# Reading an Antibody Interface on a Ribosomal Protein

## The target and its site

The target was the large ribosomal subunit protein bL12c, a chloroplast member of the bL12 family that forms part of the ribosome's stalk; the sequence shown may be only one domain of it.

Target sequence: MSTKTNEILDILKSITLLEAAELVSQIEETFGVDASAPVGGGFMAAPGGAGTAAAEIVEEKTTFDVIIEDVASDKRVPVLKVVRNLTSLDLKEAKEAITSLPKVIQQGVSKDDAEASKKQLEDAGAKVKIS

The site combined three kinds of surface. A helix offered Lys81, Arg84, Asn85 and Glu93, a loop ran through Thr87, Ser88, Leu89 and Asp90, and a strand from Val104 to Val109 exposed much of its backbone. Charges of both signs therefore sat close to greasy patches and open backbone groups.

The binder was an antibody Fv, with a heavy and a light chain, each numbered sequentially from its first residue.

Starting heavy and light chains: VH: DVQLQESGPSLVKPSQTLSLTCSVTGDSVEDNQWSWIRKFPGNRLEYMGYVNLDGIPFYNPSLKSRISITRDTSKNQYYLDLNSVTTEDTATYYCANGRLSYWGQGTLVTVSA VL: DIVLTQSPATLSVTPGNSVSLSCRASQSVGDMLHWYQQKSHESPRLLIKYATKLESGIPSRFRGRGRGTRFRLSINSVETEDFGMYFCQQSSNRLLTFGGGTKLEIK

In the starting design, heavy Asp54 formed a salt bridge with target Lys81, and heavy Arg99 did the same with target Asp90 and Glu93. Heavy Leu53 lay against target Arg84, while light Gln27, Ser28 and Ser92 hydrogen-bonded along the target strand. Structures and rankings alike were computed by a model, and nothing was tested at the bench. "Ranked" below always means ranked by predicted binding. Each design altered the running best, which changed only when a design ranked higher.

## Light-chain loops along the target strand

The first design made the substitution light V29I in CDR-L1. It ranked about level with the starting design, which stayed the running best. Val29 had only grazed target Gln107, and Ile29 did the same. The likely reason is that one small greasy side chain replaced another where there was little contact to alter.

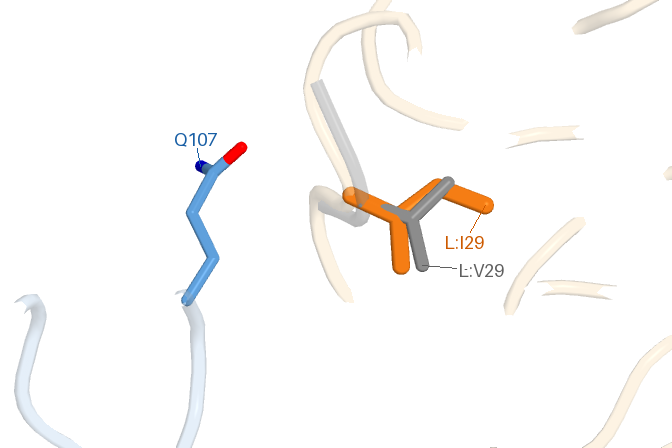
Close-up of light V29I near target Gln107, with the old binder laid onto the new pose; the old side chain is gray, the new one orange and the target residue blue. Throughout, dashed lines are the polar contacts of just the one model drawn; a bond that most other predictions lack is treated as absent in the text.

Next came light S92Q, in CDR-L3. This design ranked far lower, and the running best was kept. Ser92 had hydrogen-bonded to target Gln107 through both its backbone and its side chain, and had rested against it. With Gln92 the model could not settle on a placement, so there were no new contacts to compare. Gln is much larger than Ser, and may have been too big for this close contact.

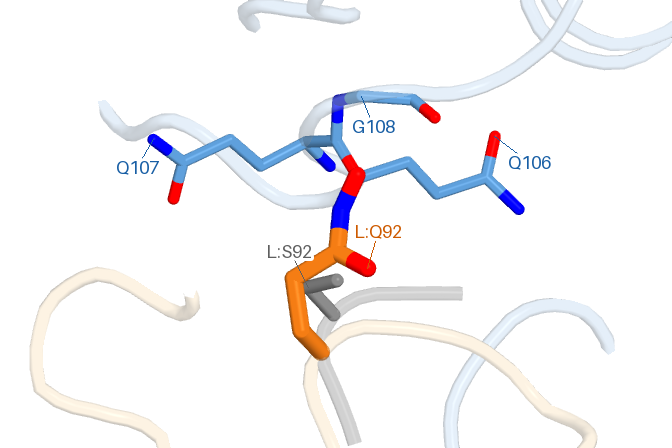
Close-up of light S92Q beside target Gln106, Gln107 and Gly108.

## Both chains at once: CDR-H1, CDR-H2 and the light chain

The next design paired heavy L53T with light Q27G. It fell far down the predicted ranking and was set aside. Leu53, in CDR-H2, had lain against target Arg84 and made a backbone hydrogen bond to Asn85; Gln27, in CDR-L1, had reached the backbone of target Gly108 with its side chain. No reliable placement emerged for the new pair. Thr is smaller and less greasy than Leu, and Gly has no side chain to hydrogen-bond with, so either loss might have contributed.

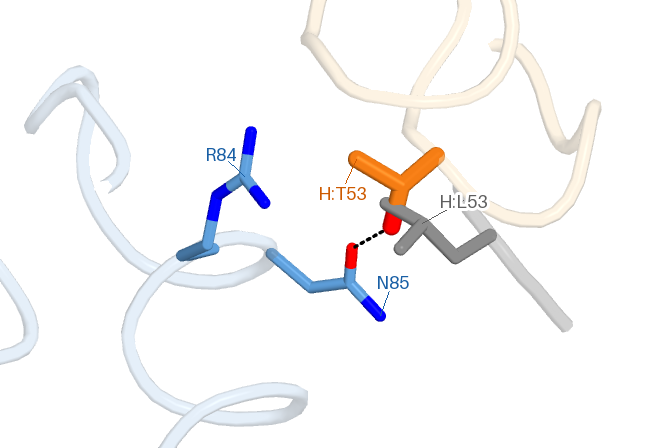
Close-up of heavy L53T near target Arg84 and Asn85.

Heavy D31W and light N93H were then combined. The result again ranked far lower than the running best, which did not change. Asp31, in CDR-H1, had used its backbone to hydrogen-bond with target Arg84, and Asn93, in CDR-L3, had leaned on target Val109. The model gave no dependable pose for Trp31 and His93. Both newcomers are bulkier and may have crowded the site, but the design could not show which one mattered.

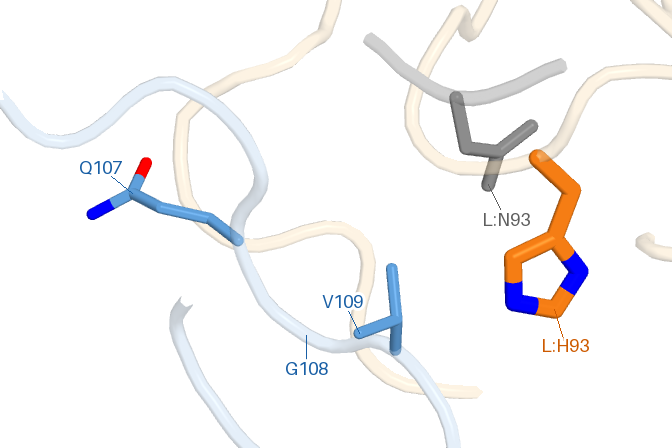
Close-up of light N93H near target Gln107, Gly108 and Val109.

## CDR-H1 and the tip of CDR-H3

Heavy N32Y and G98L went in together. This design, too, ranked far lower and was not carried forward. Asn32 had touched target Arg84 only lightly, and Gly98, in CDR-H3, had done the same with target Ser88. The new side chains had no trustworthy placement. Such slight starting contacts do not explain so large a drop, and the two substitutions were not separated.

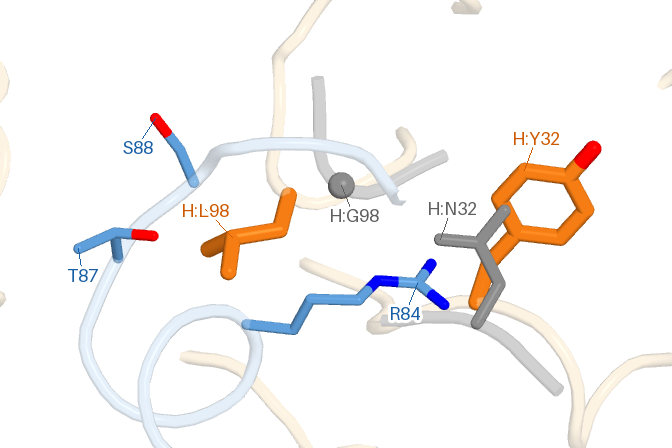
Close-up of heavy G98L and N32Y near target Arg84, Thr87 and Ser88.

Heavy G98R put a different side chain at the same CDR-H3 position. It ranked higher and became the running best. Where Gly98 had only brushed target Ser88, Arg98 hydrogen-bonded to the backbone of target Asn85, Leu86 and Thr87 and lay against Thr87 and Ser88. Heavy Leu53 also gained packing against target Lys81 and Asn85, although light Gly30 lost its backbone hydrogen bond to Gln107 and light Asn93 its contact with Val109. A long, polar side chain plausibly suited the exposed backbone here.

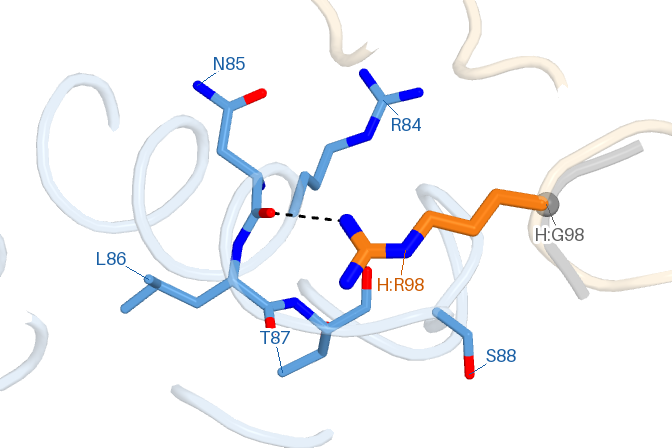
Close-up of heavy G98R among target Arg84, Asn85, Leu86, Thr87 and Ser88.

## Light-chain positions 29 and 92

Light V29I returned, now joined by light S92A. The pair ranked about the same as the running best, so nothing was carried forward. Ile29 still only skimmed target Gln107. Ala92 kept the backbone hydrogen bond to Gln107 and the packing against it, giving up only the side-chain hydrogen bond. The small size shared by Ser and Ala may explain why the change was tolerated.

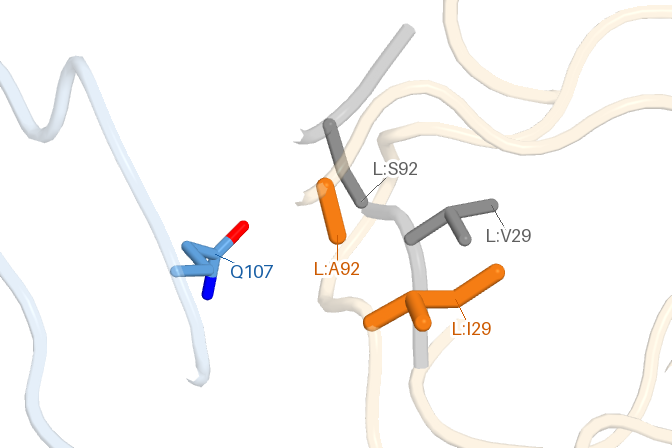
Close-up of light S92A and V29I near target Gln107.

## The charged end of CDR-H3

Heavy R99D was combined with light G30Q. The design ranked lower, and the running best stood. Arg99 had formed a salt bridge with target Glu93, whereas Asp99 placed a negative charge near target Asp90 and Glu93. Gln30 did gain packing against target Gln107, but heavy Arg98 lost its hydrogen bond to the Asn85 backbone and its packing on Thr87. Repulsion between like charges is the likeliest reason, though the pair was never split.

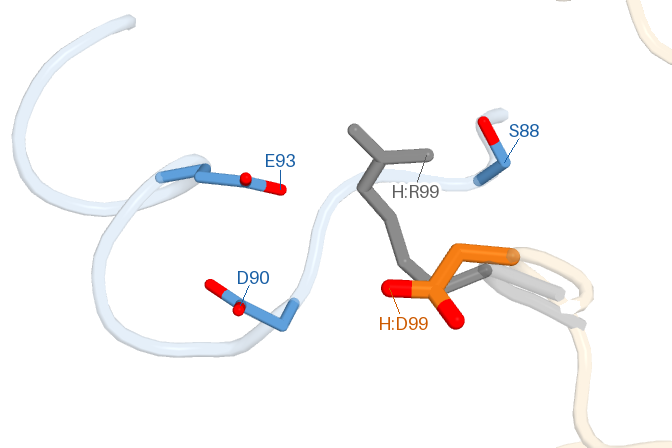
Close-up of heavy R99D near target Ser88, Asp90 and Glu93.

Heavy R98S then altered position 98 alone. It ranked lower, so Arg98 stayed. Arg98 had hydrogen-bonded to the backbone of target Asn85, Leu86 and Thr87; Ser98 kept only packing against Ser88. The whole pose shifted as well, and light Arg94 lost a salt bridge with target Asp113. Ser is probably too short to replace what Arg98 had reached.

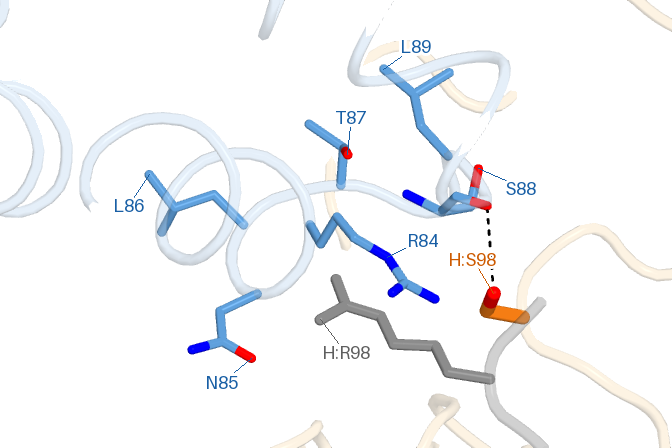
Close-up of heavy R98S near target Arg84 to Leu89.

In the following design, heavy D31E accompanied heavy R99K. Its predicted rank was about equal to that of the running best, which was retained. Glu31 made the same backbone hydrogen bond to target Arg84 as Asp31 had. Lys99 kept the salt bridge with target Glu93 and added one with Asp90. Both substitutions preserved charge, which probably accounts for the small effect.

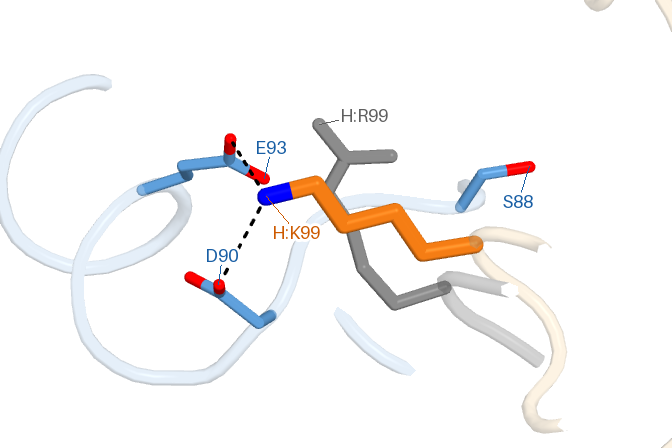
Close-up of heavy R99K near target Ser88, Asp90 and Glu93.

## CDR-H1, CDR-L3 and the CDR-L2 edge

Heavy Q33P was joined with light S92A. The design ranked higher and became the running best. On paper, it gave up contacts: Gln33 had hydrogen-bonded to the backbone of target Arg84, which Pro33 merely grazed, and Ala92 again lacked the side-chain hydrogen bond of Ser92. Elsewhere, heavy Asn32 gained a hydrogen bond to target Arg84, and heavy Tyr50 gained one to the backbone of Asn85. These gains may have outweighed the losses, but the contacts do not settle it. S92A had made little difference alongside V29I, which hints that Q33P mattered more without proving it.

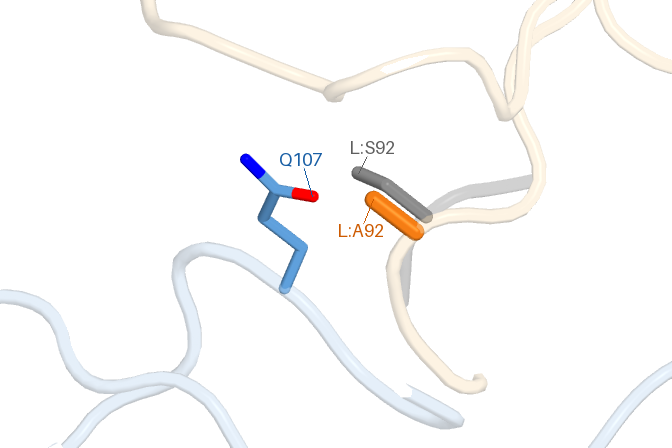
Close-up of light S92A near target Gln107.

Heavy I56N, in CDR-H2, was tried with light V29I. The two together ranked about level with the running best, which remained in place. Neither Ile56 nor Asn56 had a steady contact with the target, and position 29 still met Gln107 only in passing. With so little contact at either position, a small effect is unsurprising.

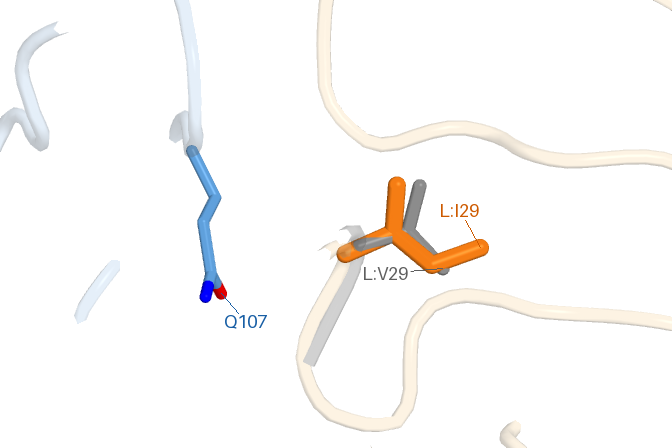
Close-up of light V29I near target Gln107, with the old binder laid onto the new pose.

Light V29I appeared once more, this time with light Y50I in CDR-L2. This design ranked higher and became the running best, carrying both substitutions forward. Tyr50 had lain against target Leu89, while Ile50 had no steady contact with the target. The contacts therefore do not explain the gain. V29I had changed little in its earlier appearances, so Y50I is the likelier source, but it was never tested alone.

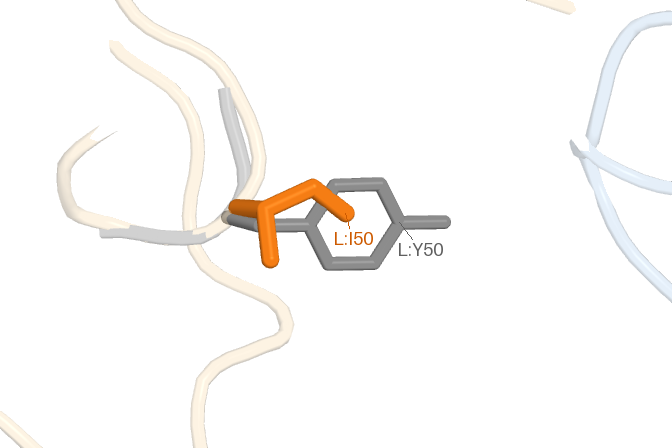
Close-up of light Y50I, with the old binder laid onto the new pose; no target residue is close enough to be drawn.

## CDR-H2 against the target helix

Heavy L53F was paired with light I29F. The design ranked far lower and was dropped. Leu53 had by now nestled against target Lys81, Arg84 and Asn85, with a backbone hydrogen bond to Asn85, while Ile29 had only skimmed Gln107. The model found no convincing pose with the two Phe residues. Their larger aromatic rings may not have fitted, but the fault cannot be assigned to one of them.

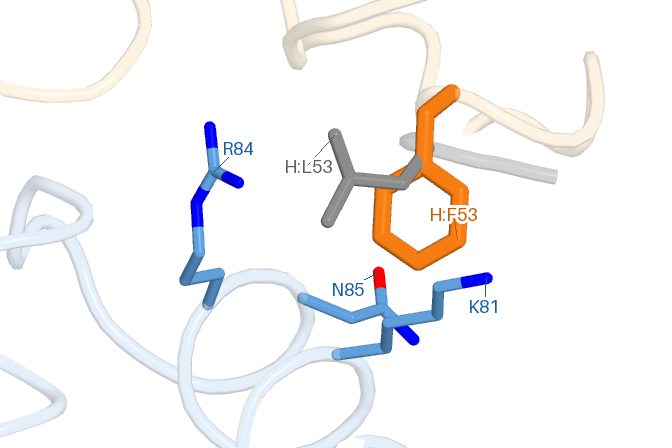
Close-up of heavy L53F near target Lys81, Arg84 and Asn85.

Heavy R99H came with light R94N. This design ranked lower, leaving the running best unchanged. His99 still lay against target Leu89, Asp90 and Glu93, but a hydrogen bond to Glu93 replaced the salt bridge. Asn94 lost the light touch that Arg94 had on Asp113, and heavy Arg98 lost its hydrogen bond to the Thr87 backbone. Weaker positive charge beside an acidic patch is a reasonable explanation, though both substitutions reduced it.

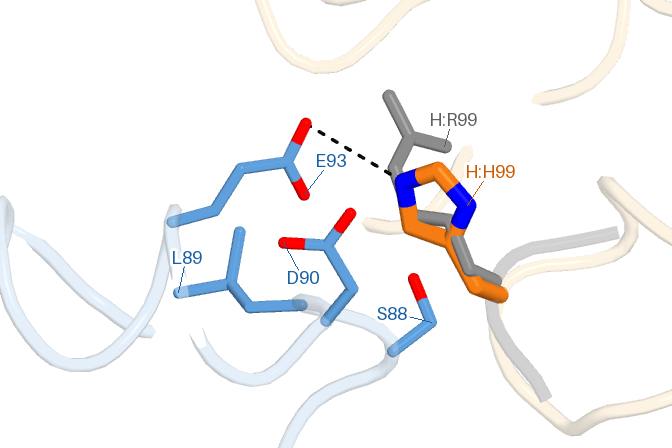
Close-up of heavy R99H near target Ser88, Leu89, Asp90 and Glu93.

Heavy L53G changed position 53 by itself. It ranked far lower, and Leu53 was kept. The Leu side chain had covered parts of target Lys81, Arg84 and Asn85; for Gly53 the model offered no firm placement. Gly has no side chain with which to cover that surface, which is the probable reason for the drop.

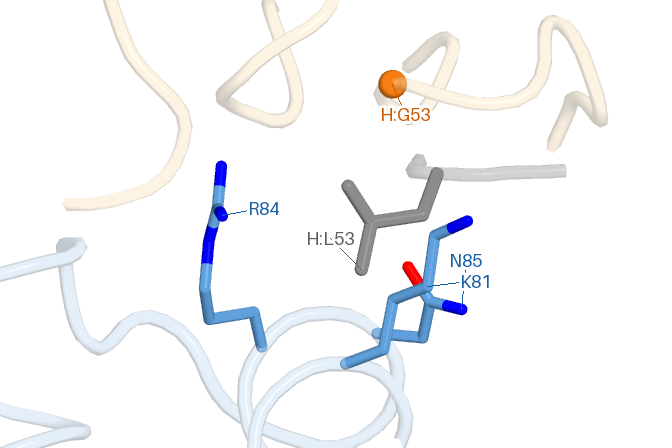
Close-up of heavy L53G near target Lys81, Arg84 and Asn85.

## The best design and what this target wants

The overall best was the design that brought in light V29I + Y50I, on top of heavy G98R, heavy Q33P and light S92A. It ranked far higher than the starting design in predicted binding.

Final heavy and light chains: VH: DVQLQESGPSLVKPSQTLSLTCSVTGDSVEDNPWSWIRKFPGNRLEYMGYVNLDGIPFYNPSLKSRISITRDTSKNQYYLDLNSVTTEDTATYYCANRRLSYWGQGTLVTVSA VL: DIVLTQSPATLSVTPGNSVSLSCRASQSIGDMLHWYQQKSHESPRLLIKIATKLESGIPSRFRGRGRGTRFRLSINSVETEDFGMYFCQQSANRLLTFGGGTKLEIK

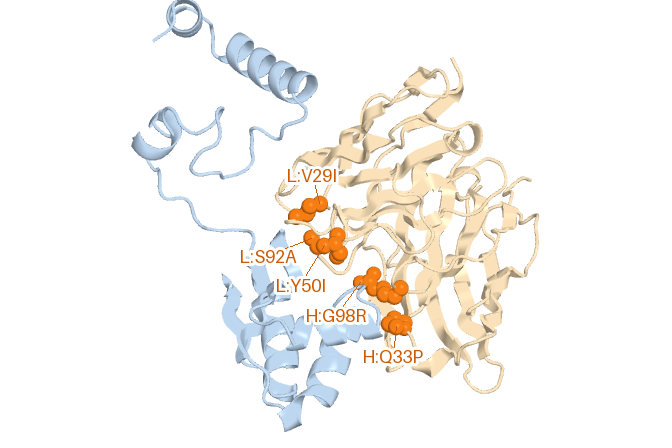
The whole final complex, with the target pale blue, the binder pale orange, and the side chains that differ from the start shown as orange spheres.

The predictions favor a binder that grips the target helix with CDR-H2. Heavy position 53 wanted Leu: Gly alone ranked far lower, as did the designs containing Thr or Phe. Heavy Asp54, which pairs with target Lys81, was never varied, so its importance is only an expectation.

In CDR-H3, position 98 favored a long, polar, positively charged Arg over Gly or Ser; Leu failed only in company with another change. Position 99 favored a full positive charge facing target Asp90 and Glu93. Lys held its rank there, while Asp and His ranked lower, each in a paired design.

Along the target strand, light position 92 favored a small residue, Ser or Ala, and the larger Gln is best avoided. Light position 29 accepted Val or Ile with little effect. Pro at heavy 33 and Ile at light 50 came with predicted gains, but each arrived with a partner, and the contacts leave both only partly explained. Bulky aromatic residues at heavy 31 and 32 appeared only in poorly ranked pairs, which is a reason for caution, not a rule.